Fitting an antibody to a charged surface on a radical SAM protein

A protein surface that mixes acids and bases poses an awkward chemical problem. Charged groups are costly to take out of water, and a side chain that pairs with one may be repelled by its neighbor. An antibody Fv faced such a site, made of helices and adjoining loops, on a radical SAM protein from Eubacteriales. All structures and binding effects here were computed and would need experiments to confirm them.

Target sequence: MTPTHFTDAVLEALGDEEWPVPVVWNCGGYEKPETLRRLEGKVQVYLPDLKYGLSEPACKYSGAADYFDWAKRAILEMFRQTGPYRMENGLLKQGVLIRHLLLPGELENTRRVIDWVAESFRPGEVLFSLMSQYTPQPGAEGKLARHVTKAEYRAAVEYMENCGITDGYTQERTSAREEYTPAFDLRGI

Starting antibody: VH: EVKLQQSGAELARPGTSVKLSCKASGYVDLGKYTQWIKQRPGQGLEWIGAVRLLNGQTRFSQKFKGKATLTADKSSSTAYMQLSSLSSEDSAVYFCARISSDSYKYGSLVLVYWGQGTSVTVSA VL: DIVMTQSQKFMSTSIGDRVSITCKASQNIFDDLAWYQQKPGQSPKLLIYSASNRHTGVPDRFIGSESGTDFTLTISNMQSEDLADYFCQQSNDYPLAFGAGTKLELK

The two are predicted to dock like this:
Amino acid sequence: MTPTHFTDAVLEALGDEEWPVPVVWNCGGYEKPETLRRLEGKVQVYLPDLKYGLSEPACKYSGAADYFDWAKRAILEMFRQTGPYRMENGLLKQGVLIRHLLLPGELENTRRVIDWVAESFRPGEVLFSLMSQYTPQPGAEGKLARHVTKAEYRAAVEYMENCGITDGYTQERTSAREEYTPAFDLRGI
Amino acid sequence: EVKLQQSGAELARPGTSVKLSCKASGYVDLGKYTQWIKQRPGQGLEWIGAVRLLNGQTRFSQKFKGKATLTADKSSSTAYMQLSSLSSEDSAVYFCARISSDSYKYGSLVLVYWGQGTSVTVSA
Amino acid sequence: DIVMTQSQKFMSTSIGDRVSITCKASQNIFDDLAWYQQKPGQSPKLLIYSASNRHTGVPDRFIGSESGTDFTLTISNMQSEDLADYFCQQSNDYPLAFGAGTKLELK
């Protein structure tokens, strides 16, 4: 998990020119707000991951016990920059889409993430994508050595709905929500 | 803005129960928690727990599990706290508090709006 | 659980003075720290959020600052209406936790 990339080079390439399509920033969420402030006015759509809501899995799986503290602050800065999301013709033109991948055996981690999203944002402010397609990596151990079960994902989706997240996106949707990603991605440049 | 109106003072006997209310008015985000805080005379603030108005989900301080029961009525935007098996140690002022609807600005655990407090006196 | 320590229960001060109230967190809470003012018979009122940001309507003589896990509320040019109890509260995670409070008194 790395908070810093070639941000300066990307910002210089963009310059002050107005782009004909939304600029998308795709990231793992473990970012400093000050780094993100350098992007202000240049990014229309943020696609942050919010991987962990508890220190234990953050430390265990990514070596970053303070992940949630930083990821929260990064997402709040992204939202400060973009404001509430705006959709046009099924495409996300402006805003923050928070992405969370449910990990096998870590339902409480997912509940903590969902709790924070529900507590931090009103309906209509951010989009939340709850995903279940974790694929065990070679050498994965313990809980991460398997896929997420349907029962685990159903429990997470029910929790999300019970917390009042109506701007959610789930794996069962295969359509326009994944098309929210604009034409190009700054992280891939 | 949000205003929090709490129920009136309670005078109770040891071993009985009381039920306190906290009604939110104005722009009320039902997906947010109403927090409950205890303050004994001349003492500091103790967090009791919280209830989410939308679904009745609760969180509790370990100390107050079994003492306090938190419920919610989303149609009236009202949170309730029942204190059971009252003793003199339960004599206190009880506050409800809520975060701002702009919790992205303040943080989800910062208590922006406070009720006026409800005094509970357990006859000792 | 996160513990908040306000080591001074009372502080004597004079009108016009600069006074600093301290609060220490038992672990890193970043800037997730709020300060509240409470006058006798009243509810607490939010003064500072995120360690250093003044809530709406709070005079600029109230200054929040941080160094590691040490947090300070400074009142520059103390006024008579500032005589109150002051509580810090960590806003990082559940369970919520308050400092024990510091009462400002006149000399």

The prefixes H: and L: mark the antibody's heavy and light chains, and unprefixed residues belong to the target. Numbering is sequential along each chain.

At the start, the heavy chain gathered around the target stretch from Asp115 to Arg122, using salt bridges and hydrogen bonds to the backbone. The light chain met Asp69, Trp70, Arg73 and Arg112. This design served as the current lead.

The first trial was H:L109K, in the third heavy-chain binding loop, and the model predicted essentially unaltered binding. The leucine had no lasting target contact, whereas the lysine formed a salt bridge with Glu119. The cost of desolvating both charges may have cancelled their attraction. The leucine stayed.

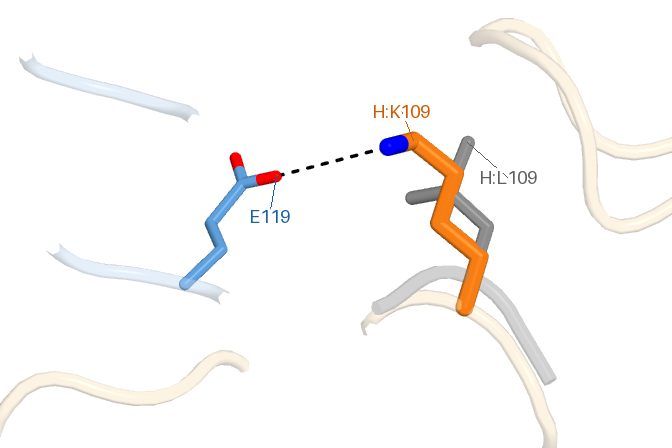
H:L109K beside Glu119, with the old side chain in gray, the new one in orange and the target in blue. In every panel, a dashed line is a polar contact in that particular model; the discussion ignores those that don't recur across predictions.

In the model, H:S101D made the binder no more or less sticky. This serine in the same loop only grazed Arg122. Aspartate packed against it without forming a salt bridge, while H:Tyr27 lost its contact with that arginine. One contact apparently replaced another, and the mutation was dropped.

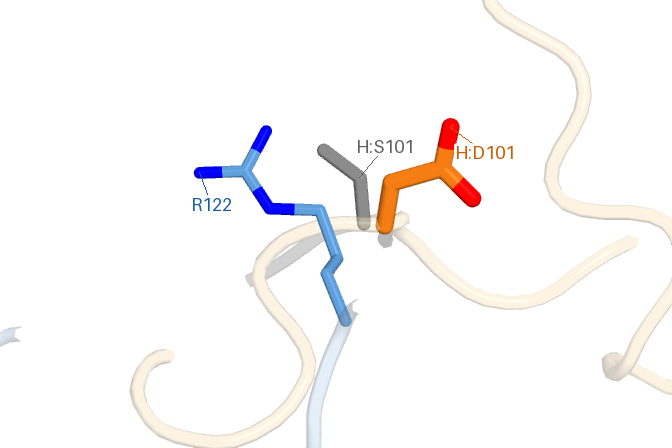
H:S101D beside Arg122.

Scoring H:S108A suggested little change in predicted binding. Alanine rested against Glu119 as serine had, so the hydroxyl probably contributed little. The current lead stood.

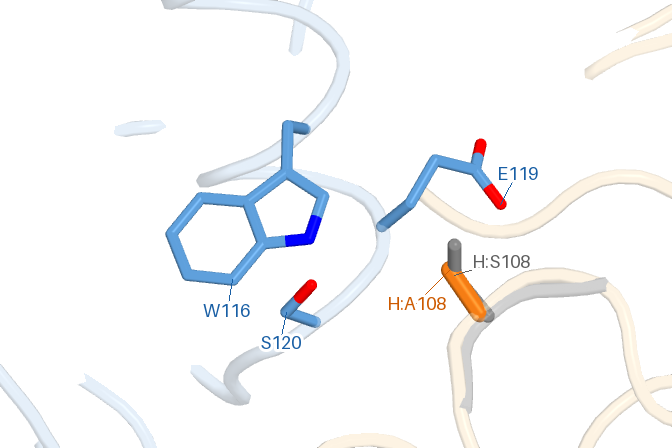
H:S108A with Trp116, Glu119 and Ser120.

For H:K32R/L:F30D, in the first loop of each chain, the model predicted severely impaired binding. H:Lys32 had hydrogen-bonded to the backbone of Ala118 and Phe121, and L:Phe30 had lain against Asp69, Trp70 and Arg73. The variant could not be placed reliably on the target, so its contacts were unknown. It was discarded.

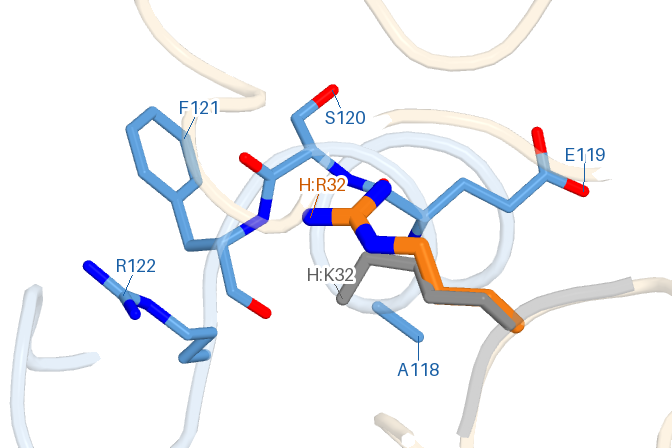
H:K32R laid onto the earlier design's pose, near Ala118 through Arg122.

The pair H:K32R/L:F30G rendered the modelled binder far less sticky, again with no trustworthy pose, and was also discarded. The arginine may have disrupted the backbone bonds made by lysine, the missing aromatic ring may have cost packing, or both. These two trials could not separate the causes.

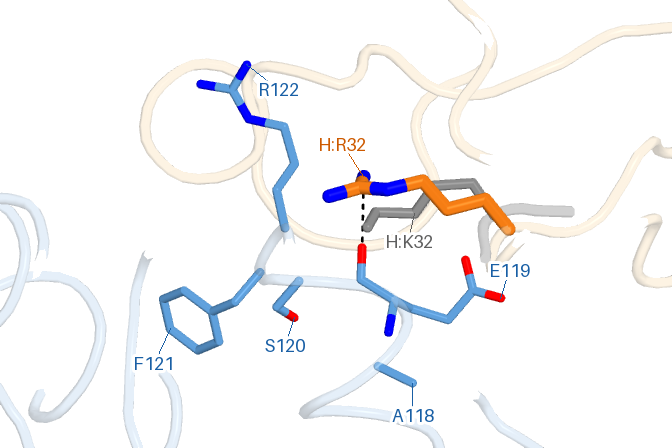
H:K32R with Ala118, Glu119, Ser120, Phe121 and Arg122.

Scoring L:Y94W, in the third light-chain loop, suggested better predicted binding. Tyrosine had scarcely reached Glu119, but tryptophan both packed against it and hydrogen-bonded to it. An indole offers a broad face and an NH donor, a plausible match for a glutamate. This variant became the current lead.

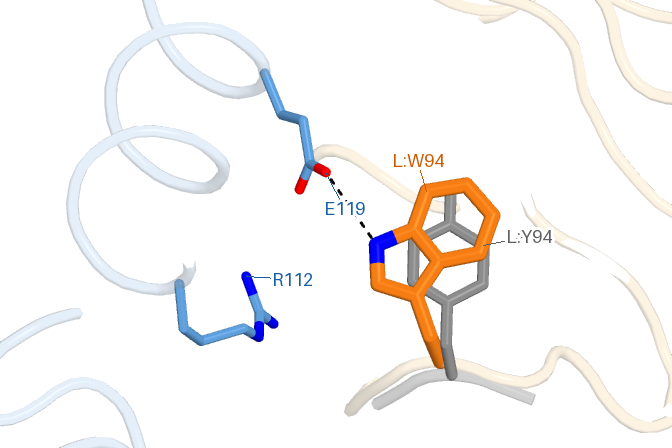
L:Y94W with Arg112 and Glu119.

Model output for H:G31R/H:S108G indicated improved binding. H:Gly31 had only brushed Ala118 and Cys163, whereas arginine lay against Ala118, Pro123 and Gly164 and hydrogen-bonded to the Phe121 backbone. H:Gly108 gave up the serine's contact with Glu119. Also lost were a salt bridge from H:Arg59 to Glu119 and a bond from H:Ser103 to the Ser120 backbone. The arginine's reach offered a possible explanation, but neither mutation was tested alone. Both were carried forward.

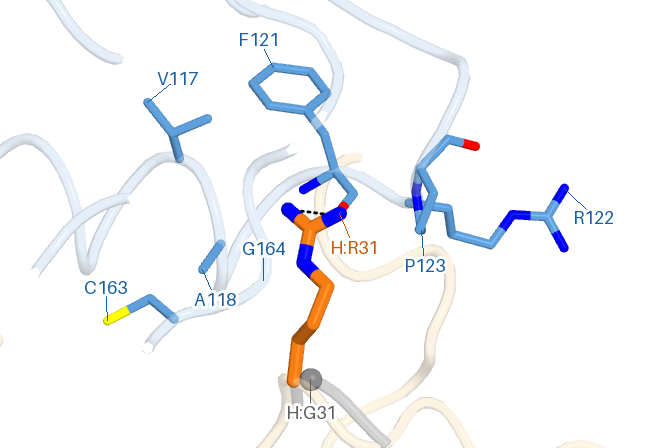
H:G31R with Ala118, Phe121, Pro123, Gly164 and their neighbors.

In the model, H:S103W/H:Y104R left the binder much less sticky. Tryptophan kept the serine's bond to the Glu119 backbone and added packing on Leu76, Glu119 and Ser120. Arginine gained a salt bridge with Glu125, but gave up the tyrosine's packing on Phe79 and Phe121 and sat near the positive Arg122. H:Lys32 also shifted its backbone bonds from Ala118 and Phe121 to Glu119. Repulsion and lost aromatic packing may have outweighed the new contacts. Neither mutation was kept.

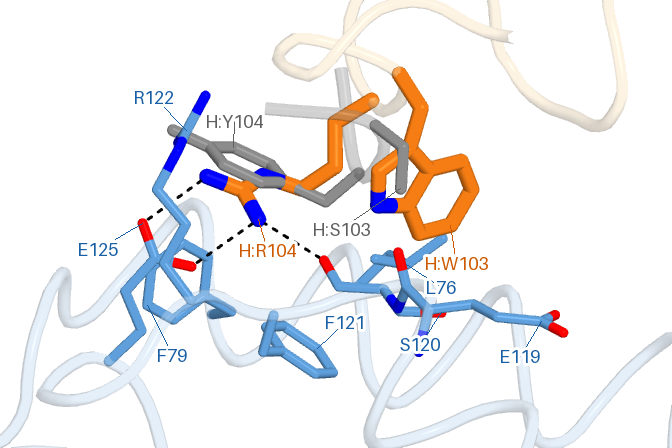
H:S103W/H:Y104R with Leu76, Phe79, Glu119 through Arg122, and Glu125.

Scoring H:Y33M/H:S103D suggested much poorer predicted binding. Methionine lost the tyrosine's faint contacts with Asp115 and Glu119. Aspartate rested on Ser120 but lacked the serine's bond to the Glu119 backbone, and backbone bonds from H:Lys32 to Phe121 and from H:Tyr104 to Ser120 disappeared too. A carboxylate is a poor partner for backbone carbonyls and may have unsettled this network, though the methionine could have shared the blame. The pair was set aside.

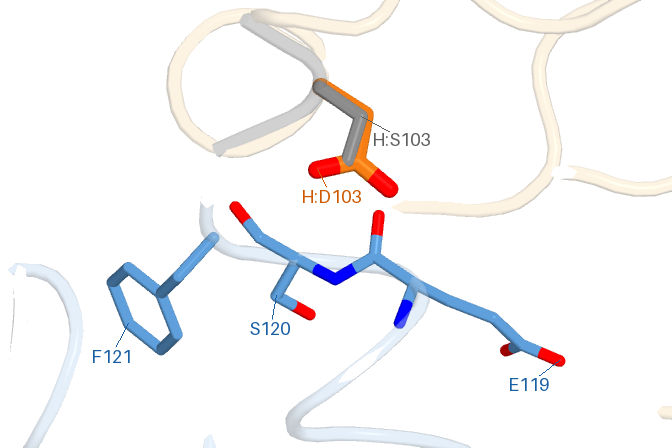
H:S103D with Glu119, Ser120 and Phe121.

For H:S101A, computed binding was about the same. Alanine turned a glancing contact with Arg122 into packing, as aspartate had earlier. Closer contact at this spot seemed to be worth little, and the serine remained.

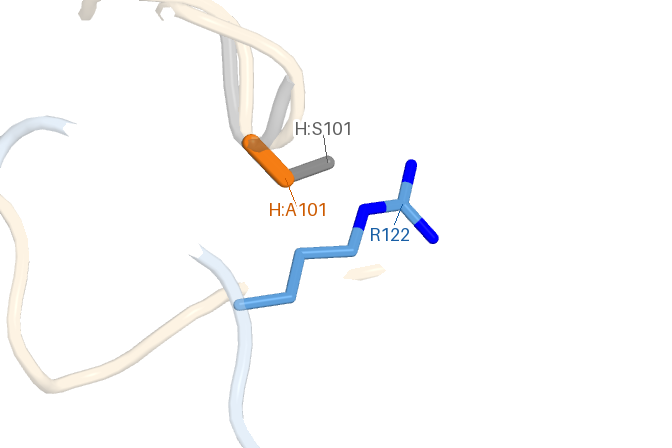
H:S101A beside Arg122.

H:Y104N left the modelled binder about as sticky as before. Asparagine preserved the packing on Phe79 and Phe121 and the main-chain bond with Ser120. It added hydrogen bonds to Glu125 and the Ser120 backbone, while H:Tyr27 lost contact with Arg122. An aromatic ring therefore appeared dispensable when its contacts survived. The current lead kept its tyrosine.

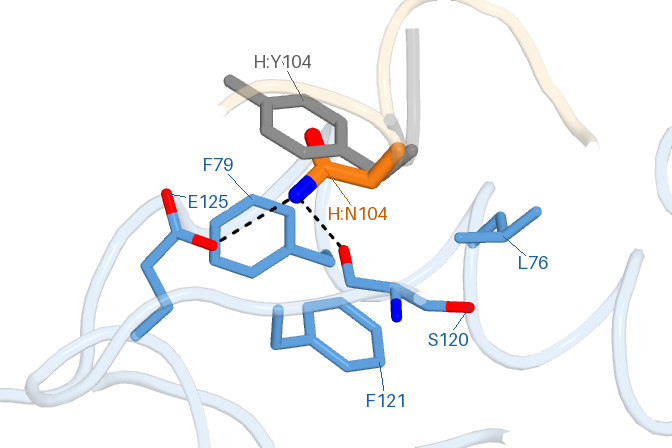
H:Y104N with Leu76, Phe79, Ser120, Phe121 and Glu125.

Scoring L:D32G, in the first light-chain loop, suggested stronger predicted binding. The aspartate had formed a salt bridge with Arg73 but also sat close to the negative Asp69. Glycine hardly touched Arg73, which gained a hydrogen bond from L:Asn92 and still paired with L:Asp31. Relief of repulsion, together with the new bond, probably outweighed the lost bridge. This variant became the current lead.

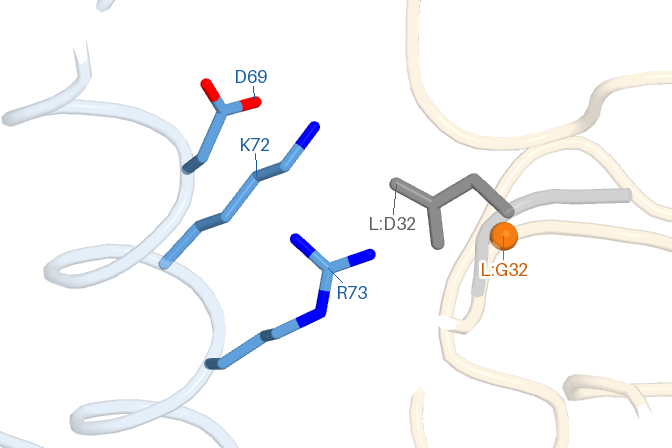
L:D32G with Asp69, Lys72 and Arg73.

Model output for L:F30N indicated impaired binding. Asparagine still met Trp70 and Arg73 but no longer reached Asp69. A small polar amide presumably covered this patch less well than a phenyl ring, consistent with the earlier pairs that removed the ring. The phenylalanine stayed.

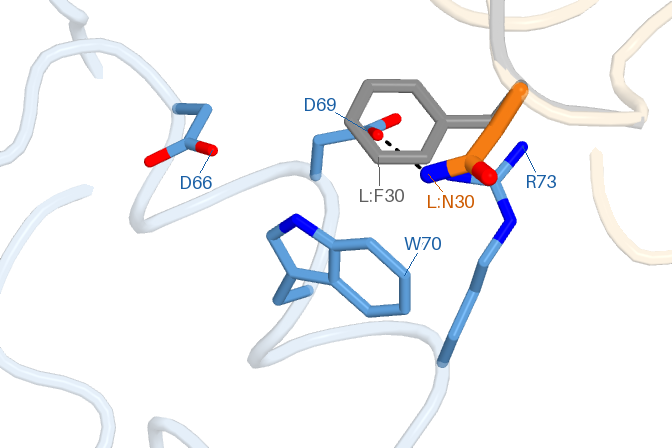
L:F30N with Asp66, Asp69, Trp70 and Arg73.

In the model, L:W94E made the binder far less sticky. The tryptophan's packing and hydrogen bond with Glu119 vanished, and the new glutamate found no stable partner, plausibly because the two acids repelled each other. New contacts to Glu119 from H:Tyr33 and H:Ile99 did not compensate, and the tryptophan was retained.

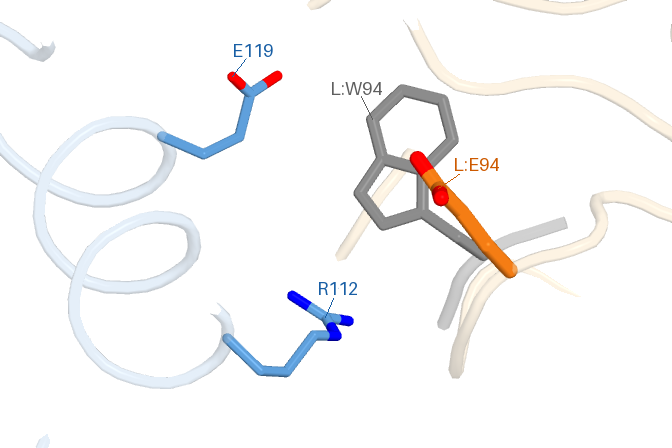
L:W94E with Arg112 and Glu119.

Scoring H:D29I, in the first heavy-chain loop, suggested roughly unchanged predicted binding. Aspartate had skimmed Phe121, Arg122 and Pro123, and isoleucine settled against Arg122. H:Arg31 gained backbone bonds, but H:Lys32 traded its bonds to Ala118 and Phe121 for bonding to Glu119, and H:Ser101 lost contact with Arg122. Gains and losses seemed to balance, and the mutation was not adopted.

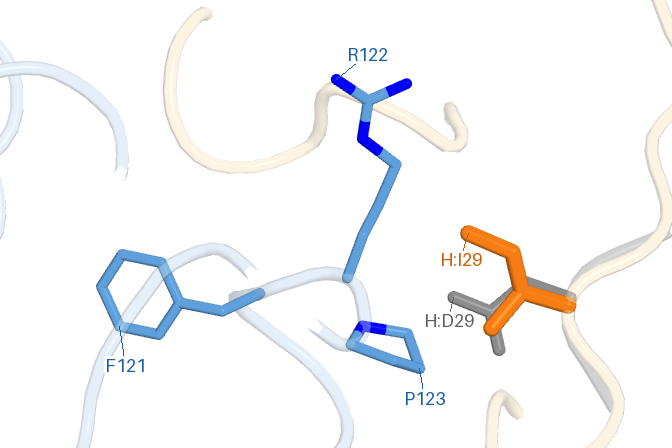
H:D29I with Phe121, Arg122 and Pro123.

The best design overall carried H:G31R/H:S108G/L:D32G/L:Y94W. It was predicted to bind far better than the starting antibody, with a confidently modelled interface.

Final antibody: VH: EVKLQQSGAELARPGTSVKLSCKASGYVDLRKYTQWIKQRPGQGLEWIGAVRLLNGQTRFSQKFKGKATLTADKSSSTAYMQLSSLSSEDSAVYFCARISSDSYKYGGLVLVYWGQGTSVTVSA VL: DIVMTQSQKFMSTSIGDRVSITCKASQNIFDGLAWYQQKPGQSPKLLIYSASNRHTGVPDRFIGSESGTDFTLTISNMQSEDLADYFCQQSNDWPLAFGAGTKLELK

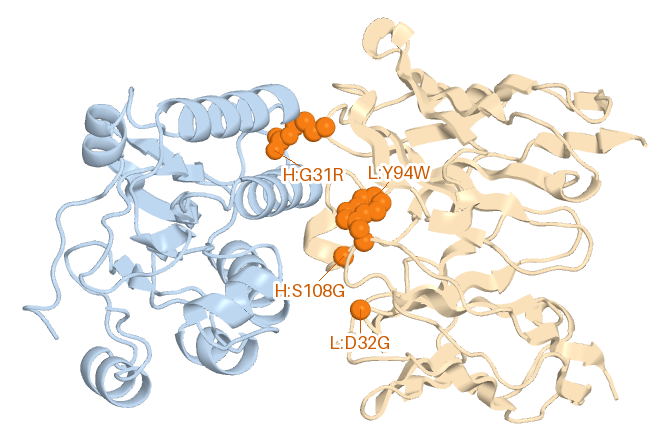
The final complex, with the target in pale blue, the binder in pale orange and the side chains that differ from the start as orange spheres.

Taken together, the predictions favored large aromatic side chains at two light-chain positions: L:Trp94, which could also donate a hydrogen bond to Glu119, and L:Phe30 across Asp69, Trp70 and Arg73. They preferred the uncharged L:Gly32 to an acid beside Asp69. On the heavy chain they favored H:Arg31 together with H:Gly108, in a design where H:Arg31, H:Lys32 and H:Ser103 hydrogen-bonded to the backbone between Ala118 and Phe121. Either H:Tyr104 or a neutral asparagine served against Phe79. Salt bridges from H:Arg52 and H:Arg59 to Asp115, H:Asp102 to Arg122, L:Asp31 to Arg73 and L:Asp93 to Arg112 also lined the interface, although their importance went untested.

The predictions disfavored an acid facing Glu119, removal of the L:Phe30 ring, and the paired mutations that replaced H:Lys32 or H:Ser103. An extra salt bridge was no guarantee of better predicted binding, so each charge had to be judged against all of its neighbors.